# Reading the interface of a minibinder for precorrin-2 dehydrogenase

The surface this binder covers on *Peptostreptococcus* precorrin-2 dehydrogenase takes in two helical stretches, both rich in basic residues, along with a short strand and several loops. The binder is a 90-residue protein with three helices.

Target sequence: MFFPVMVDLSAMEVLVVGGGRIACRKVKKLLEFGGRVKVIAPEFCKELYSLAQSMDEGKSLTMISRAFEVTDLEGQDLVYLATDDKDLNGRIGDLCRSKRILVNRLDDHRASSFINMATTNKEYRDQEVLLAVSCFGENPSLTKDLCKKLDEEFLEDE

Starting binder: GKYEKRAENFAFNLFDYQAGHSTLEELLQMLADVIEEMQDEIELMFKLFEKKYGGNASEEDIKQLMKDLEEVIAVFMDGIEEVLELIAKQ

This is the structural model for those sequences.
């Protein structure tokens, strides 16, 4: 059963396996929250190269152009599997679990050891607020609708 | 800007949470969701702009609205392209 937590990424090493647009979205969000991110894939989409070129000093993104190797898991706290190869994602996912590394399989939330919640950020009464909703990896349509309702409720807070 | 961040957050939630959807029906629903959200966001931006200025917007205020719209539309167009790419892999 998934347990809701806030994780401080500033002291963590995060591995993303995959070089497409989905990987780029993960990398962008992780960097926004201060993660140190390594991305490994044979090839990278142009969006990921553009992200790397636009990097501010103090953010850490390492891109490695090759296939994943088992030793890439050494020292990683979180792993995101964002390839379009389900068998590869499954094999790496099993390896992460055997090594007690937290893994998010993009293609299978039930085989993941952690998932992201749907979130929206607000400023409310001069306080930065994060609102989050989850159906525990189930019912994405309801989760999307609920997140939209949360977001709309606080858009006009004066 | 803040509208661009809202659009990026929607896209992140949609693609992260609905990852693994592989049927044509599921992908068509994702496409519909992105398009609907883009429409809703644009409508909201105009609604808030009218509420704030009530027809008394300056040239600078209109210029800022156009810039915000460009940023939001770019994010949603990227999401549409991503879903179309997934559909093409079917």
């Amino acid at each position: 059963m998934f347990f809701p937590v806030m994780v401080d990424l500033s002291a963590m090493e995060v591995l993303v396996v995959g070089g497409g647009r989905i990987a780029c979205r993960k990398v962008k969000k992780l960097l926004e929250f201060g993660g140190r991110v390594k991305v490994i894939a044979p090839e990278f989409c142009k969006e990921l190269y553009s992200l790397a070129q636009s990097m501010d000093e103090g953010k850490s993104l390492t891109m490695i152009s090759r296939a994943f190797e088992v030793t890439d898991l050494e020292g990683q706290d979180l792993v995101y599997l964002a390839t379009d190869d389900k068998d590869l994602n499954g094999r790496i996912g099993d390896l992460c679990r055997s090594k007690r590394i937290l893994v998010n399989r993009l293609d299978d939330h039930r085989a993941s050891s952690f998932i992201n919640m749907a979130t929206t950020n607000k400023e409310y009464r001069d306080q930065e607020v994060l609102l989050a909703v989850s159906c525990f990896g189930e019912n994405p349509s309801l989760t999307k609708d609920l997140c939209k309702k949360l977001d709309e409720e606080f858009l006009e807070d004066e | 800007g803040k509208y661009e961040k809202r659009a990026e957050n929607f896209a992140f939630n949609l693609f992260d949470y609905q990852a693994g959807h592989s049927t044509l029906e599921e992908l068509l629903q994702m496409l519909a969701d992105v398009i609907e959200e883009m429409q809703d966001e644009i409508e909201l931006m105009f609604k808030l702009f009218e509420k704030k200025y009530g027809g008394n917007a300056s040239e600078e205020d209109i210029k800022q609205l156009m810039k915000d719209l460009e940023e939001v539309i770019a994010v949603f167009m990227d999401g549409i392209e991503e879903v179309l790419e997934l559909i093409a892999k079917q």

All structures and binding outcomes here are computed rather than measured. Each variant is compared with the reference, meaning the best design so far, which at first is the starting binder.

## 1. Y17Q

What's the verdict on Y17Q? Favourable: predicted binding improves.

Tyr17, on the binder's first helix, rests against target Gly137, Pro140 and Thr143. Glutamine keeps the last two contacts and adds a hydrogen bond to the backbone of target Asn116. In the binder's adjoining loop, Gly20 and His21 gain hydrogen bonds to the target backbone, so the slimmer side chain may let that loop settle closer. This variant becomes the reference.

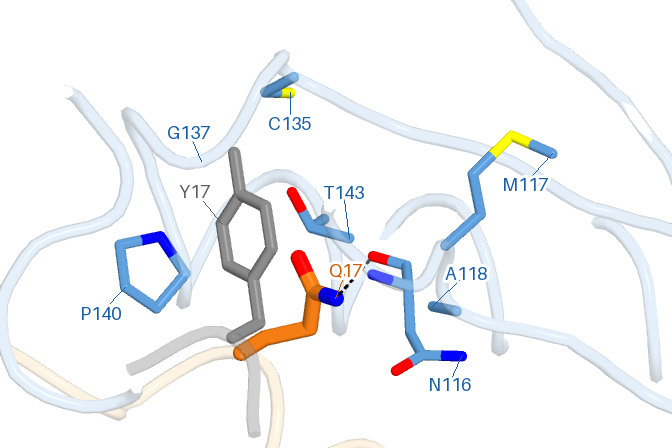
Y17Q, with the old side chain in gray, the new one in orange and target residues including Asn116, Gly137, Pro140 and Thr143 in blue. Dashes in these pictures mark polar contacts in a single prediction; the text follows the consensus of the predictions, so the two can differ.

## 2. L44F

Gain, loss or no change from L44F? Essentially no change in predicted binding.

On the binder's second helix, leucine and phenylalanine both lean on target Leu155. The larger ring finds no additional partner, and the reference keeps Leu44.

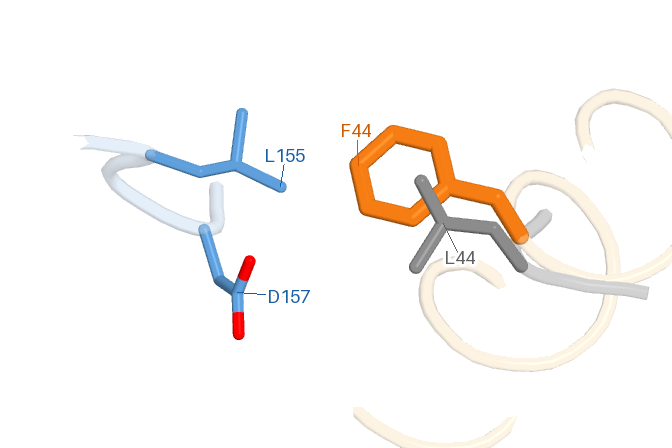
L44F beside target Leu155 and Asp157.

## 3. F15H

Does F15H leave the target bound more firmly than the reference does? No, less firmly, according to the prediction.

Binder Phe15, on the first helix, lies against target Arg25. Histidine is smaller and more polar, and may make a poorer surface for the arginine to rest on. That remains a guess, because the variant cannot be placed reliably on the target. Phe15 stays.

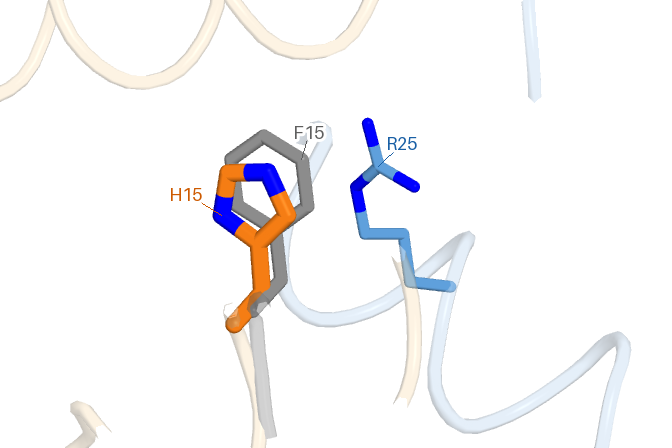
F15H next to target Arg25.

## 4. E85Y

How does E85Y fare? It is neutral, with modelled binding about the same.

Glu85, on the binder's third helix, forms a salt bridge with target Arg21, whereas tyrosine makes no lasting contact. Other binder acids also pair with that arginine, which may make this one dispensable. The swap is not kept.

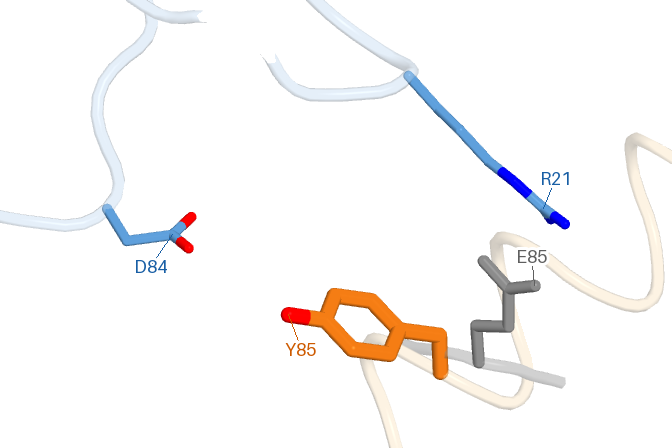
E85Y with target Arg21 and Asp84.

## 5. N13E

Is N13E a gain, a loss or neither? A loss in predicted binding.

Asn13, on the binder's first helix, touches target Ala118 and hydrogen-bonds to the backbone of target Thr119. Glutamate is longer, charged and unable to donate a hydrogen bond, so it plausibly suits this strand less well, though there is no trustworthy model of its contacts. The reference keeps Asn13.

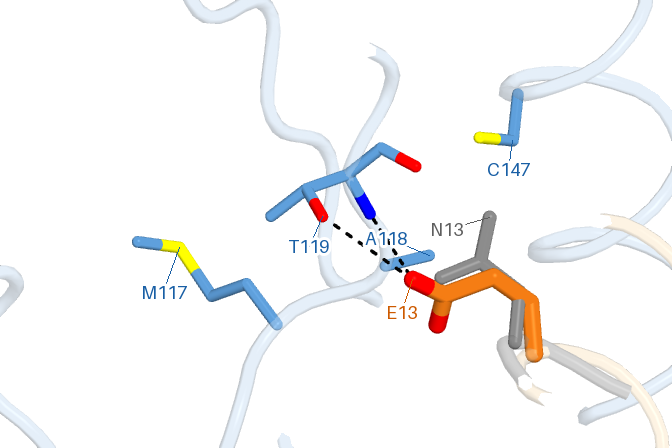
N13E near target Met117, Ala118 and Thr119.

## 6. E37L

Is the target held more firmly with E37L? Yes, the prediction is for far firmer binding.

Glu37, on the binder's second helix, forms a salt bridge with target Lys148. Leucine gives that up and lies against target Lys144. Elsewhere, binder Leu14 meets the same lysine, binder Phe10 moves from it to target Asp151, and binder Asp33 gains a hydrogen bond to target Ser141.

Lysine has a long hydrocarbon stem beneath its charged tip, and covering that stem may be worth more here than an exposed charge pair. This variant is the new reference.

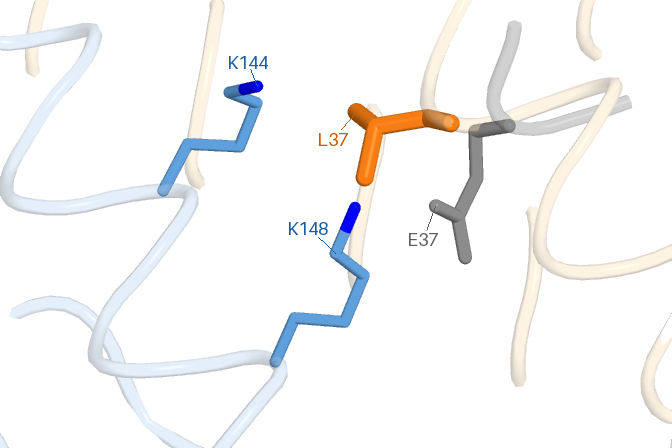
E37L beside target Lys144 and Lys148.

## 7. F12D and Q18Y

What's the verdict on F12D together with Q18Y? Very favourable: computed binding improves greatly.

Both swaps are on the binder's first helix. Phe12 lies among target Arg25, Lys26 and Lys29, and aspartate in its place forms salt bridges with Arg25 and Lys29. At binder position 18, tyrosine rests on target Pro140, as glutamine does.

An acid suits a basic patch, and aromatic rings often sit well on proline, but neither swap is tested alone, so the credit cannot be divided. Both enter the reference.

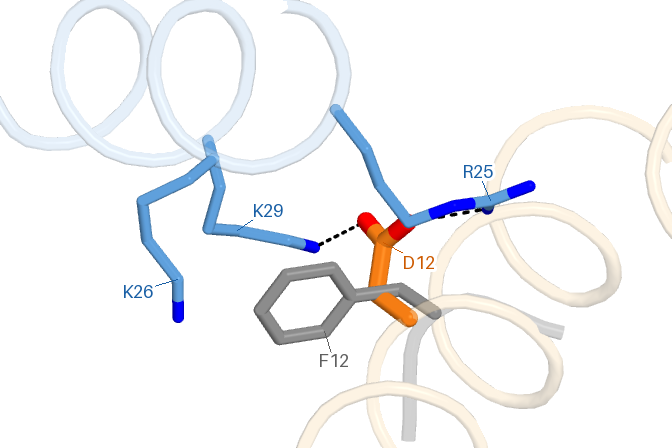
F12D among target Arg25, Lys26 and Lys29.

## 8. L14K and L44F

Gain, loss or no change from L14K with L44F? A large predicted loss.

Leu14, on the binder's first helix, touches target Lys144. Lysine keeps that contact and hydrogen-bonds to the backbone of target Pro140, but it also sets one positive charge beside another. Binder Phe44 only grazes target Leu155 and Asp157.

Since L44F alone is neutral in an earlier reference, L14K is the likelier cause, although this variant cannot prove it. Neither swap is kept.

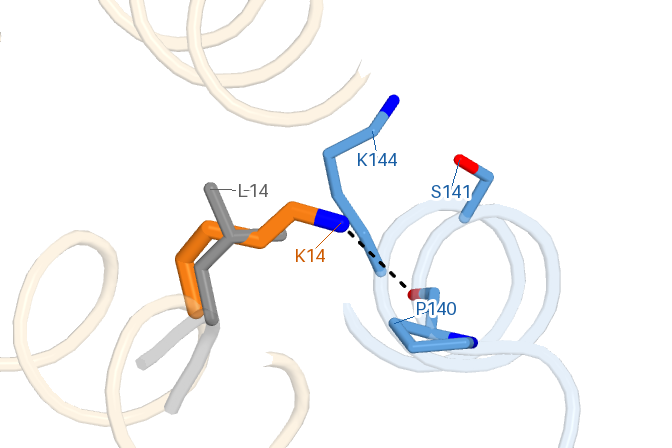
L14K near target Pro140, Ser141 and Lys144.

## 9. Q17D and E70K

Do Q17D and E70K tighten the hold on the target? No, it is predicted to be about as firm.

Aspartate at binder position 17 still touches target Pro140 and Thr143, but loses glutamine's hydrogen bond to Asn116 and its contact with Ala118. Position 70, on the binder's third helix, has no consistent partner on the target with either charge.

Unless the swaps offset each other, this suggests that the benefit of Y17Q owes more to removing bulk than to that hydrogen bond. The reference is unchanged.

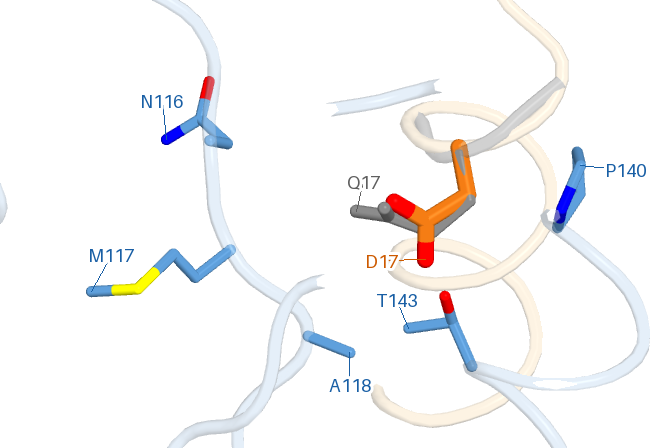
Q17D with target Asn116, Ala118, Pro140 and Thr143.

## 10. D33W

How does D33W turn out? Unfavourably, with far weaker predicted binding.

Asp33, on the binder's second helix, hydrogen-bonds to target Ser141 and forms a salt bridge with target Lys144. Tryptophan touches both, plus Pro140, but makes neither polar interaction. Binder Leu14 also loses its contact with Lys144, so the big ring probably disturbs the packing around that lysine. Asp33 stays.

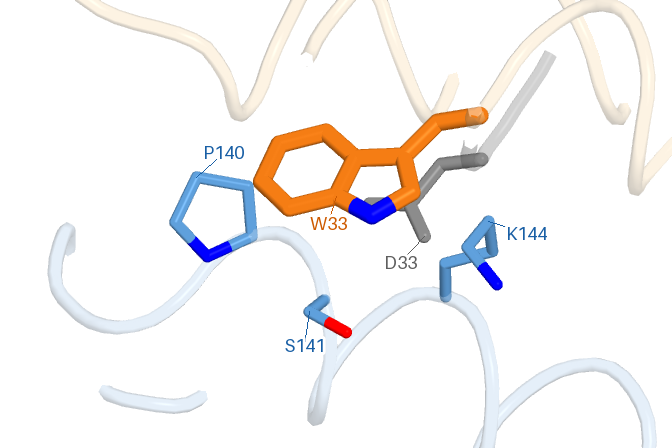
D33W against target Pro140, Ser141 and Lys144.

## 11. E82I

Does E82I bring a gain, a loss or no change? No real change in computed binding.

Glu82, on the binder's third helix, touches target Arg21 and pairs with target Arg25. Isoleucine drops the salt bridge and sits against target Arg21 and Ile22. The new hydrophobic contact may roughly repay what is lost, and the reference keeps Glu82.

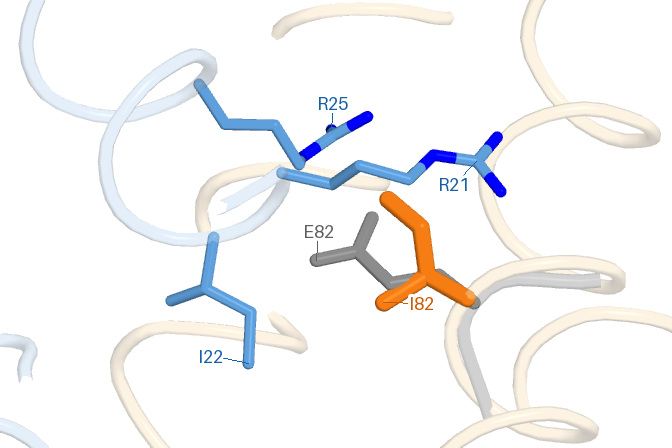
E82I beside target Arg21, Ile22 and Arg25.

## 12. F15A and L37F

Is the target bound more firmly after F15A and L37F? No, far less firmly in the prediction.

Alanine at binder position 15 hardly reaches target Arg25, where phenylalanine offers a broad face. At binder position 37, phenylalanine touches target Lys144 and Lys148, as leucine does in the current reference. This pair alone cannot show which swap does the damage, and both are dropped.

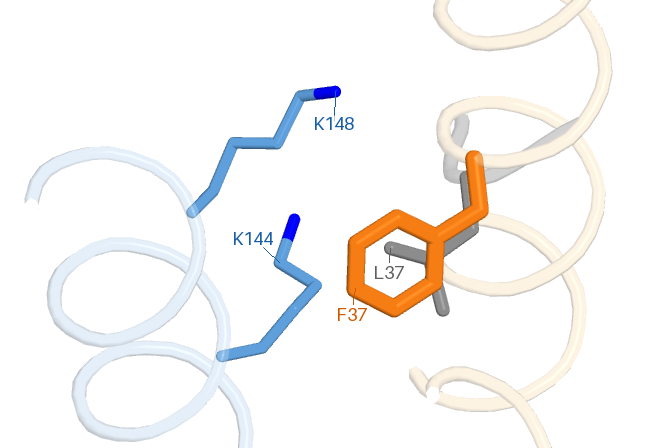
L37F, from the paired variant, with target Lys144 and Lys148.

## 13. L37F

What's the verdict on L37F by itself? Strongly unfavourable: modelled binding is much weaker.

The ring touches target Lys144 but no longer Lys148, and binder Asp33 loses its packing against target Ser141. Phenylalanine may be too bulky or rigid for this spot. L37F is thus enough for a large loss, which leaves the cost of F15A unknown. Leu37 stays.

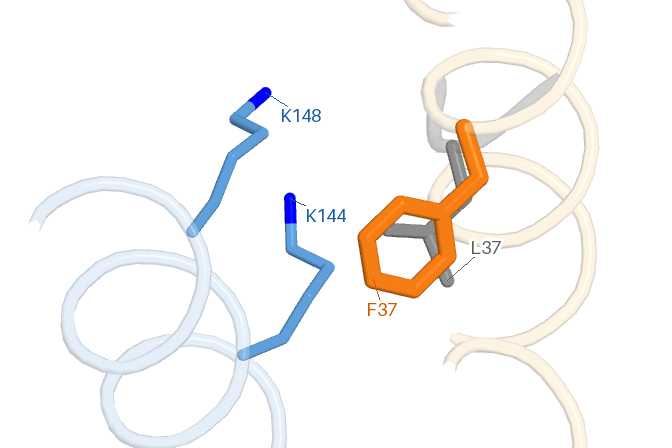
L37F alone beside target Lys144 and Lys148.

## 14. L37I

Gain, loss or no change from L37I? No appreciable change is predicted.

Isoleucine also touches target Lys144 without reaching Lys148, so losing that contact is unlikely to explain the phenylalanine result. Size and shape seem a better explanation, since the two medium aliphatic side chains do about equally well. The reference keeps leucine.

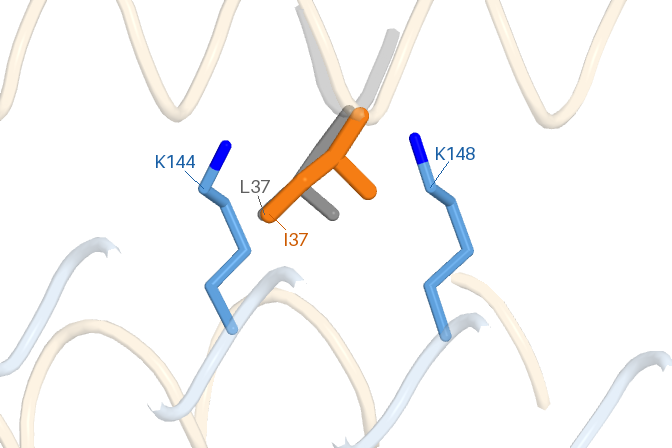
L37I next to target Lys144 and Lys148.

## 15. L28M and D78N

Do L28M and D78N give a firmer grip than the reference has? No, the modelled grip is much the same.

Position 28, on the binder's second helix, makes no stable target contact either way. Asp78, on the third, forms salt bridges with target Arg21 and Arg25 but lies near target Glu47. Asparagine gives up the bridges while hydrogen-bonding to Arg21, and relief from the repulsion may offset that cost. Neither swap is carried forward.

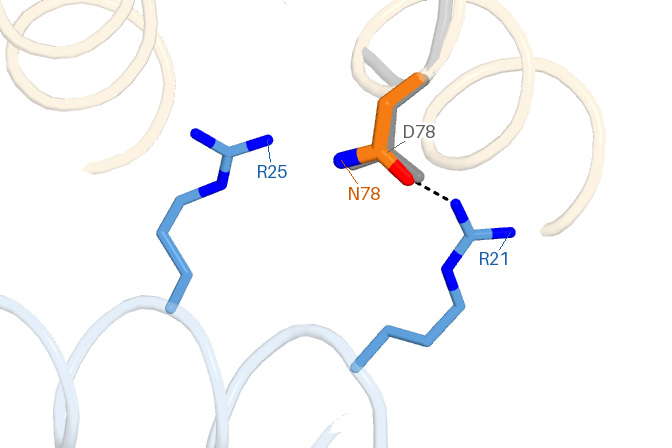
D78N with target Arg21 and Arg25.

## 16. E81K

And the verdict on E81K? Neutral, with predicted binding about unchanged.

On the binder's third helix, lysine replaces a salt bridge to target Arg21 with a like charge close by. Elsewhere, binder Glu41 gains a salt bridge with target Lys148, but the contacts don't clearly explain why the reversal is tolerated. Glu81 stays.

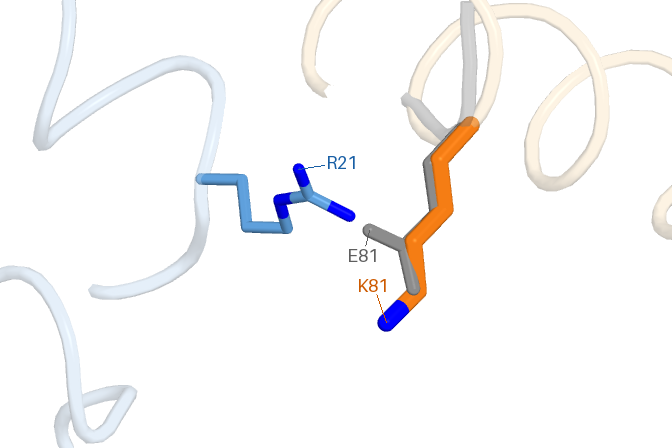
E81K beside target Arg21.

## What this target wants from a binder

The best design overall is variant 7, which carries F12D, Y17Q, Q18Y and E37L. It is predicted to bind far better than the starting binder, and its interface is modelled with confidence.

Final binder: GKYEKRAENFADNLFDQYAGHSTLEELLQMLADVIELMQDEIELMFKLFEKKYGGNASEEDIKQLMKDLEEVIAVFMDGIEEVLELIAKQ

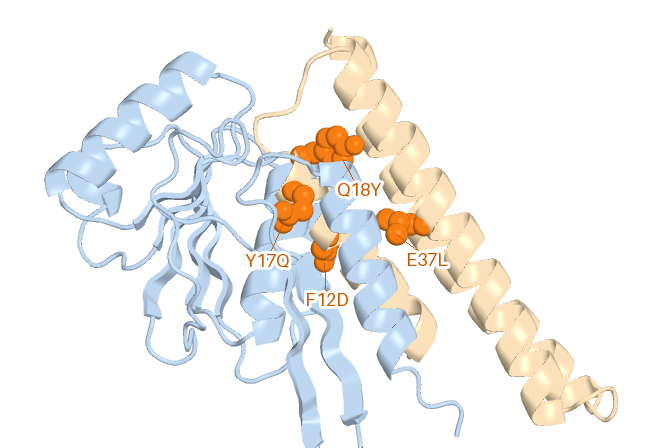
The final complex, with the target in pale blue, the binder in pale orange and the side chains that differ from the start as orange spheres.

On the binder's first helix, the predictions favour Asn13 against the target's strand, Phe15 on target Arg25, and a polar residue smaller than tyrosine at position 17. They also favour the combination of Asp12, facing target Arg25 and Lys29, with Tyr18 on target Pro140.

Around target Lys144, they favour close aliphatic packing alongside a small acid: binder Leu14, leucine or isoleucine at position 37, and Asp33. The third helix's acids, facing target Arg21 and Arg25, appear more forgiving, at least when replaced one at a time.

The predictions argue against tryptophan at binder position 33, phenylalanine at 37, glutamate at 13, histidine at 15 and probably lysine at 14. Basic as this surface is, the designs they favour pair some of its charges with acids and meet others with hydrophobic side chains of a fitting size.